# Antibody Fv changes at the surface of a Pseudomonas exonuclease

## The starting interface

The target is a 3'-5' exonuclease from Pseudomonas, possibly one domain of it, and the binder is an antibody Fv. All structures and binding effects described here are computed, not measured. Residues are numbered sequentially along each chain, without an antibody numbering scheme.

Target sequence: MVKLYRLQCRSLNPFLKPFTFVLDQMETIEIILVVIDLETLEIVDEFQRFVRPQINPILIDFCKALTSIEQSDVDGASTYAEVGQELGAFIARYPNAAWASWGNYDARQLERDAGFAACPSLFSGLQHFNVRKWHKGLYDDQPRSLKETLESLGLVWEGTYHRGIDDARNVTSIIKEMLG

Starting design: VH: QVQLLESGGKLVKPGGSLRLSCAASGFTENIRMNIWIRQAPGKGLEWISYISRSGAYKIYADSLMGRFTISRDNAKNSLYLQMNSLRTEDTAVYYCARQEGLLAFIPPFPLPLEHWGQGTLVTVSS VL: DIVMTQSPLSLPVTPGEPASISCRSSQSLVYFEGNNGLEWYLQKPGQSPQLLIYLASNRASGVPDRFSGSGSGTDFTLKISRVEAEDAGVYYCMQSLKVKRTFGGGTKVEIK

The two are predicted to dock like this:
């Protein structure tokens, strides 16, 4: 069983120093998971939680504009470690599952978040599949974005661009297309 | 037991058209019946076409020169091949094939051709 | 396209003796996690092809253990440890690394 996962934009503070961008301090602010049954190719569950950033708790305007996530969405949210407990219970309902994301960035970011929170990575012990690399290998194609890849397969974007749940659903559409 | 049955093969004249069908039975879903393969008399196997699950992505062997169109009807568990401008070199047995389900393999790739039909003969001759 | 080259083209074999068929690809078939997108098919006389080996080395369900596949990257081998009369037919390798699959030219195994 393949699970879909998408990281959302993180809080950033690009104005701490002139011309300094602190990429290694980015934090996950939303976790979205779509569960698909690989035999039927149907979506059977979804998980969505906002995550309260701890290193840089105030969202910058760039992040808010990109994700449409407001400060109030994260201010009352659970921390990365607390979301990890909720997600662990959710994942336990699906034994022998793997997880998938568009590219490797999400896996690397979860490792950084785990370091910040001094806790295990959210998907520790689960096999990860890079859907972008999977698609490139299968179709001998060089798409640059999730949307471009959908279009190269002749598929239409469903929902709102840059909303996490819709991005996860569109990655699912690519997986279903490749497996069907 | 899964069974695939091609139909529609017959004798046609050069320049003619023909539509092949493939129907599946004995399985719960047809979503992996994606591929046409042909074999000219006395020759080897030639992959000729693939269609994605939605039907939105289609790819063909260059040897077809744009003369064939693959399609599918998921509600009817059927795969089709529309063949136009037929030539004598298109004379072959045409097979449809179904890819293996992921339960037997490490996802995501490759998916072997687990089930083949018996084939339908297309003869293109004056 | 990925070109698949088989040798020999014809292989006469005495029953009970081993057989070995080679398949070479024009590019590496290694993909996700080190697996190879290479399959072997047998077409017995008058029949449709049937799957023997997938991922270069795994036997399909119901395939006798006298059949074994090996190799990695660009060079692959199918071996039959003791050929039986029902093994006669044409053997094809096929790459399944890409959606646009390609077959080898085939190896005809004949029982002497």

Heavy-chain CDR-H1 and CDR-H2 sit against the target's C-terminal end, where heavy-chain S52 and S54 hydrogen-bond to target E177. CDR-H3 covers a hydrophobic patch that includes target F129, W134 and L138. CDR-L1 reaches target Q127, and CDR-L3 lies along target G137 to D140. Each design is built on the best so far, the baseline, and compared with it.

## The C-terminal end and the hydrophobic patch

The first design is heavy-chain R32M + P108K. R32 rests against target G180, and P108 against target F129 and W134. Predicted binding is much weaker, and the design is set aside. The model cannot place it reliably. A charged lysine may suit the aromatic patch poorly, though the loss of arginine could also contribute.

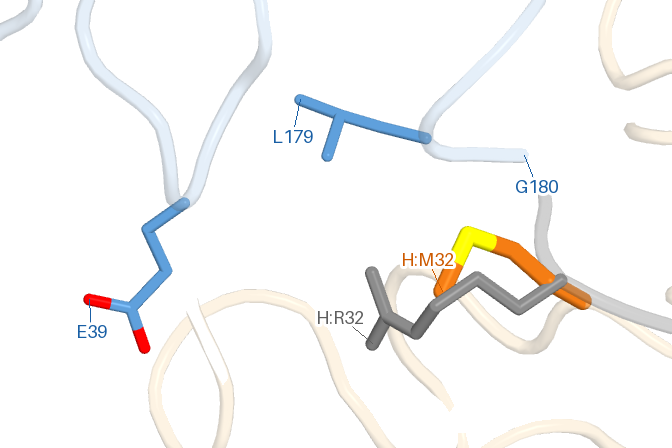
Heavy-chain R32M near target E39, L179 and G180, with the old side chain gray, the new one orange and target residues blue. Here and below, any dashes link polar atoms that lie close in one sampled model; the text counts only contacts that most of the models share.

Heavy-chain S52K + S54Y replaces the serines that hydrogen-bond to target E177. This design also has much weaker predicted binding and is dropped. No dependable pose emerges. Lysine could in principle pair with glutamate, but these long or bulky side chains probably do not fit where small hydroxyls do.

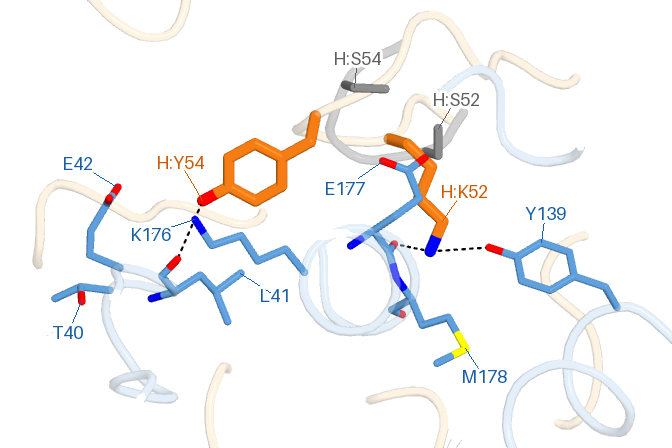
Heavy-chain S52K + S54Y with target Y139, K176, E177 and M178.

Next comes heavy-chain P107T + light-chain V99A. P107 grazes target F129, while V99 touches target L138 and Y139 and makes a backbone hydrogen bond with L138. Predicted binding is stronger, and both changes enter the baseline. T107 still grazes F129, and A99 retains only the L138 packing in this model. Heavy-chain R53 gains a backbone bond with target E177, and heavy-chain I59 meets Y139, so the benefit may come from a small resettling of the interface.

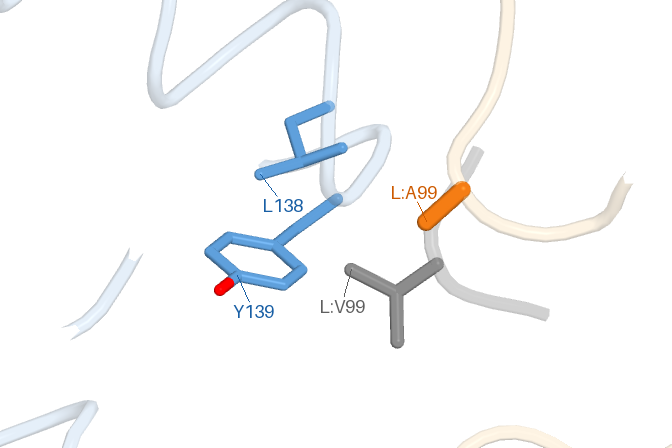
Light-chain V99A beside target L138 and Y139.

## CDR-H2 and CDR-L1 around target W134 and Y139

In heavy-chain Y50F + light-chain F32R, the original tyrosine lies against target Y139 and hydrogen-bonds to it, and the original phenylalanine covers target K133 and W134. The pair weakens predicted binding and is not kept. F50, lacking the hydroxyl, only brushes Y139. R32 turns toward target Q127 and F129 and bonds to the H128 backbone, which apparently does not compensate for the lost contacts.

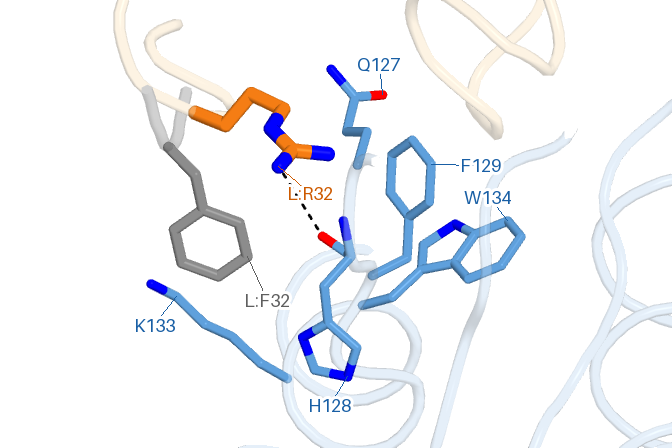
Light-chain F32R among target Q127, H128, F129, K133 and W134.

Heavy-chain R32V + Y57F changes an arginine lightly touching target L38, L179 and G180, and a tyrosine resting on target Y139 and L153. Predicted binding is weaker, so the baseline stands. F57 keeps the same partners, while V32 grazes only G180, and heavy-chain R53 loses its backbone bond with target E177. Valine's shorter reach is a plausible cause.

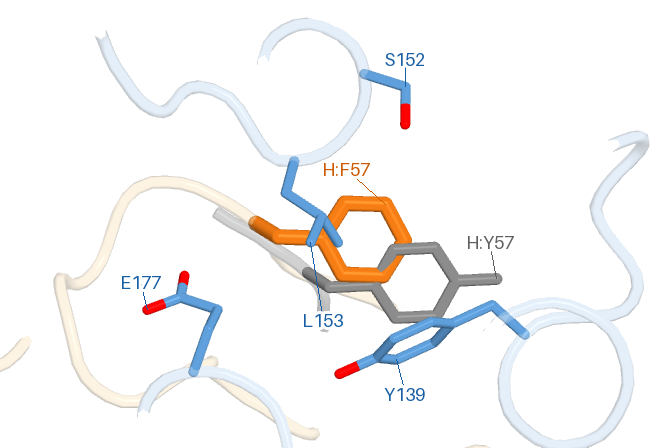
Heavy-chain Y57F with target Y139, S152, L153 and E177.

Another design combines heavy-chain Y50V + R53T with light-chain F32W. Y50 bonds to target Y139, R53 lies across target K176, E177 and G180, and F32 covers target K133 and W134. The result is much weaker predicted binding, and none of the changes is kept. The pose is too uncertain to interpret. Both heavy-chain changes remove large contacting side chains, and tryptophan may be too bulky for its site.

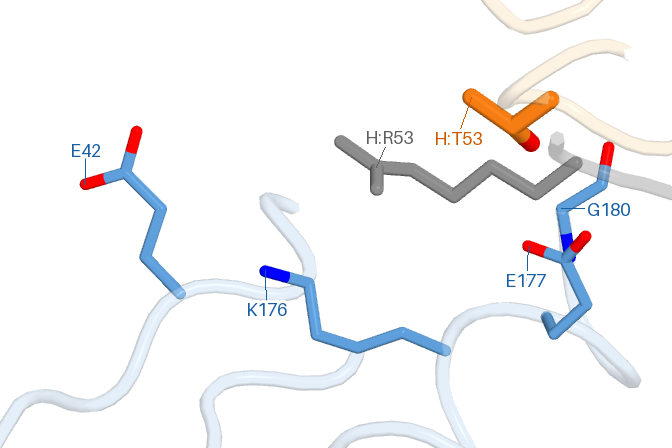
Heavy-chain R53T near target K176, E177 and G180.

Heavy-chain A56G + light-chain F32M + E33D alters an alanine touching target L153, the phenylalanine over target K133 and W134, and a glutamate that now lacks a steady contact. Predicted binding strengthens, making this the baseline. M32 preserves the K133 and W134 contacts, G56 sits lightly by target L153, G154 and E177, and D33 skims target Q127 and F129. Heavy-chain P110 also reaches target L138. Flexible methionine may fit better than a rigid ring, but its effect is not isolated.

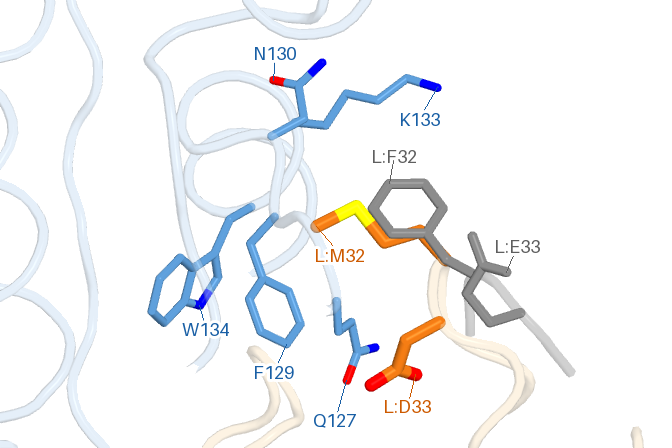
Light-chain F32M + E33D with target Q127, F129, N130, K133 and W134.

Heavy-chain S52D + light-chain Y31R replaces a serine bonded to target E177 and a tyrosine at the edge of target K133 and W134. Binding is predicted to be much weaker, and the design is discarded. Its placement is unresolved, but each change puts like charges close together: aspartate by E177 and arginine by K133. Repulsion is a reasonable inference.

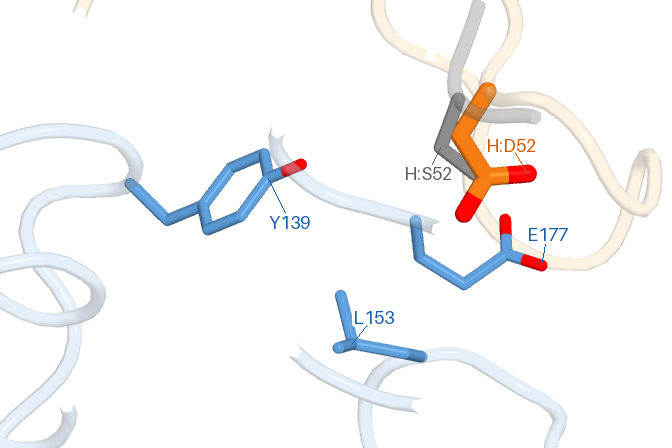
Heavy-chain S52D near target Y139, L153 and E177.

## CDR-H3 and the heavy-chain periphery

Heavy-chain Y50T + T107L changes the tyrosine bonded to target Y139 and a threonine with no persistent contact. Predicted binding is again much weaker, leaving the baseline in place. No reliable complex is obtained. Phenylalanine, valine and threonine at position 50 all appear in losing designs, suggesting that tyrosine's reach and hydroxyl both matter, although none is tested alone.

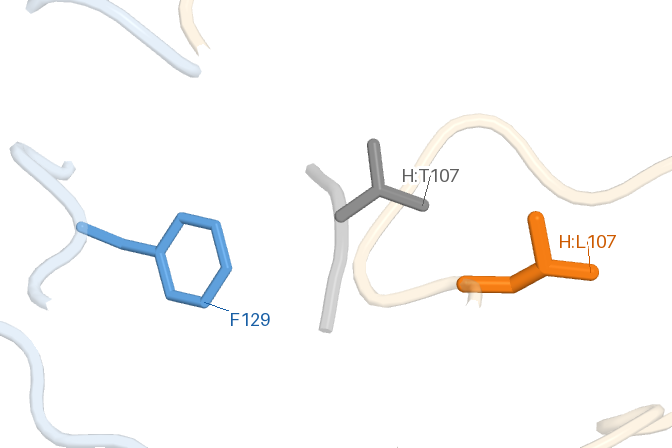
Heavy-chain T107L near target F129, with the variant overlaid on the earlier design's pose.

In heavy-chain I106T + P108R, the isoleucine skims target Q127 and F129. The proline lies against target F129 and W134, and its backbone accepts a hydrogen bond from W134. Predicted binding weakens, and neither change is adopted. The pose shifts, and neither new residue holds a steady contact. As with lysine earlier, a long, charged side chain at 108 seems a poor substitute for a compact nonpolar ring.

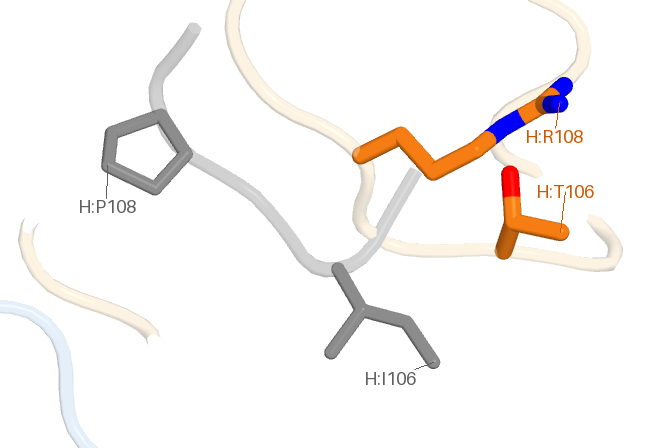
Heavy-chain I106T + P108R, with the old binder overlaid on the new pose and no target residue close enough to draw.

Heavy-chain N30S + Y57K replaces an asparagine loosely touching target E39, T40 and L41, and the tyrosine on target Y139 and L153. Stronger predicted binding makes this the new baseline. S30 has no steady contact, and K57 keeps the tyrosine's partners, so the contacts do not explain the gain. Attraction between the lysine and nearby target D141 is one possibility.

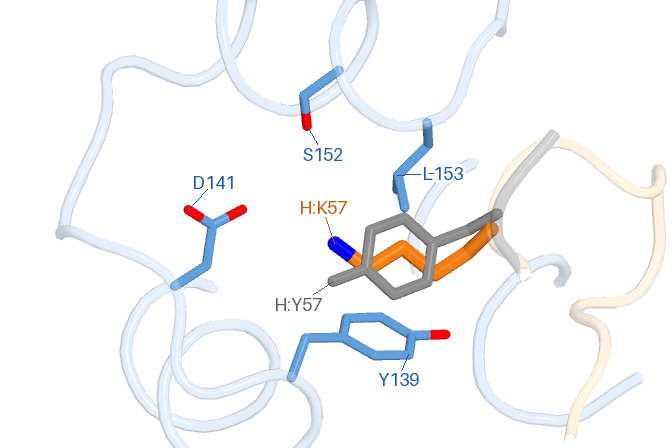
Heavy-chain Y57K with target Y139, D141, S152 and L153.

The next design is heavy-chain R32L + F105L + L111V. In the baseline, R32 hydrogen-bonds to the target L38 backbone and touches G180, F105 meets target M1, and L111 grazes target L179. Predicted binding is weaker, and the changes are dropped. L32 only brushes G180, and the other new residues lose contact. Heavy-chain K57 gains a salt bridge with target D141, evidently not enough. Like methionine and valine, leucine cannot supply arginine's side-chain hydrogen bonds.

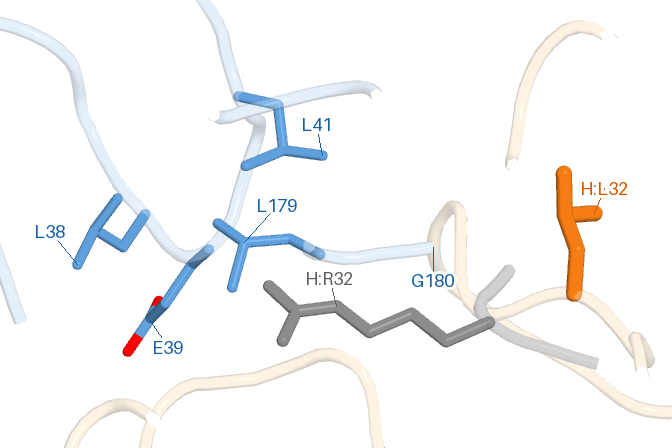
Heavy-chain R32L near target L38, E39, L179 and G180.

## CDR-L3 and the contacts around target K176 and W134

Heavy-chain L111M + light-chain A99E changes the leucine near target L179 and an alanine that, in the current baseline, touches target L138 and Y139 and bonds to the L138 backbone. With weaker predicted binding, the design is not retained. M111 loses contact, while E99 keeps the alanine's interactions and heavy-chain K57 pairs with target D141. However, heavy-chain R32 and R53 and light-chain K98 lose hydrogen bonds to the target backbone, suggesting a less well-seated interface.

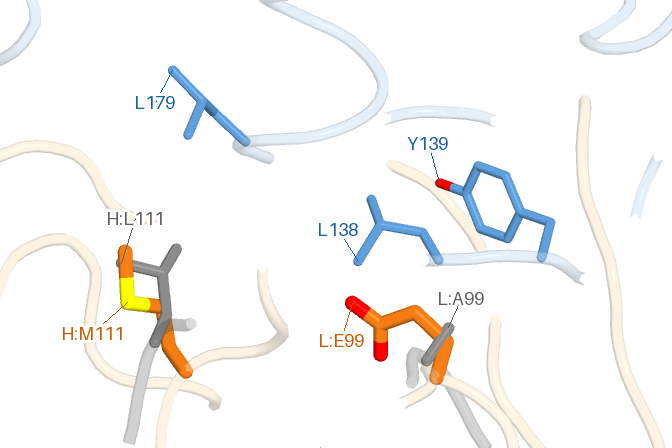
Light-chain A99E + heavy-chain L111M with target L138, Y139 and L179.

Heavy-chain R53H + light-chain Y31F replaces the arginine across target K176, E177 and G180, and a tyrosine now hydrogen-bonded to target W134. Predicted binding is stronger, and both changes are carried forward. H53 keeps the arginine's contacts, including the backbone bond with E177, probably with less positive charge beside K176. F31 trades the hydrogen bond for packing against target F129 and W134, and light-chain M32 and D33 settle against target N130 and Q127. Either change could account for the gain.

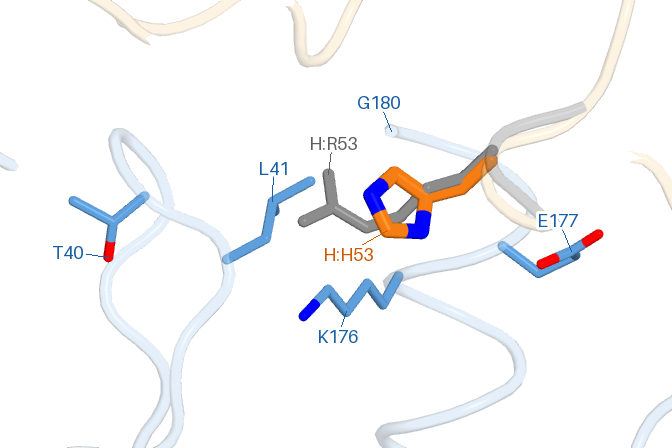
Heavy-chain R53H with target L41, K176, E177 and G180.

Heavy-chain H53Y + G56I + light-chain K98I alters that histidine, a glycine whose backbone bonds to target E177, and a lysine that bonds to the target G137 backbone and forms a salt bridge with D140. Predicted binding is weaker, and the baseline is unchanged. Y53 preserves the histidine's contacts. I56 meets target L153 but loses the E177 bond, and I98 only skims target G137 and L138. The lost polar interactions are the likeliest cause.

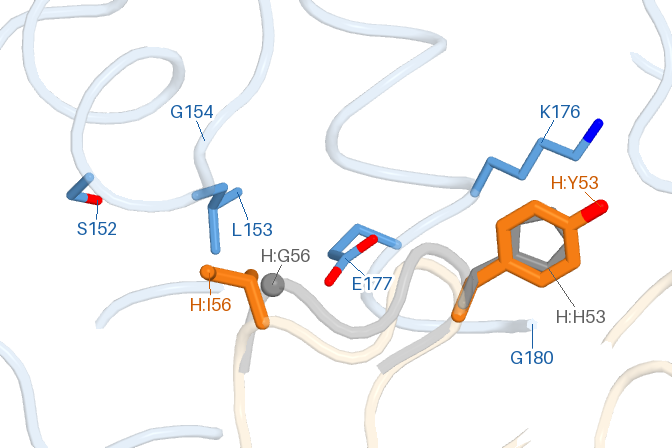
Heavy-chain H53Y + G56I near target L153, G154, K176, E177 and G180.

## The resulting design

The best design carries heavy-chain N30S + R53H + A56G + Y57K + P107T and light-chain Y31F + F32M + E33D + V99A. Its predicted binding is much stronger than that of the starting design, and its interface is modelled with confidence.

Final design: VH: QVQLLESGGKLVKPGGSLRLSCAASGFTESIRMNIWIRQAPGKGLEWISYISHSGGKKIYADSLMGRFTISRDNAKNSLYLQMNSLRTEDTAVYYCARQEGLLAFITPFPLPLEHWGQGTLVTVSS VL: DIVMTQSPLSLPVTPGEPASISCRSSQSLVFMDGNNGLEWYLQKPGQSPQLLIYLASNRASGVPDRFSGSGSGTDFTLKISRVEAEDAGVYYCMQSLKAKRTFGGGTKVEIK

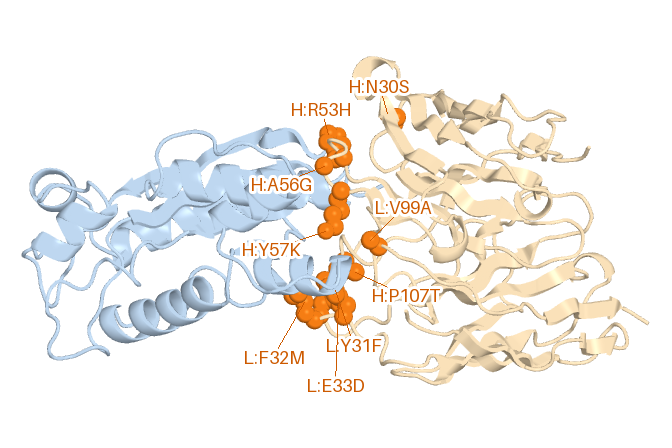
The whole final complex, with the target pale blue, the binder pale orange and side chains that differ from the start as orange spheres.

## What the target wants from a binder

Every design combines changes, so preferences at single positions are inferences. Around target E177, the predictions favor small hydrogen-bonding residues: heavy-chain S52 and S54, with the backbone of G56. Heavy-chain H53 suits the spot beside target K176, and heavy-chain R32 supplies hydrogen bonds to the target backbone at L38 and E39.

The patch formed by target F129, W134 and L138 favors nonpolar partners: heavy-chain P108 and F109 and light-chain F31 and M32. Target Y139 is best met by the ring and hydroxyl of heavy-chain Y50, with heavy-chain K57 and I59 alongside. Light-chain K98 provides a positive charge for target D140, next to a small residue at light-chain 99.

The predictions disfavor bulk or charge at heavy-chain 52 and 54, positive side chains facing the aromatic patch, and nonpolar replacements for heavy-chain R32, heavy-chain Y50 or light-chain K98.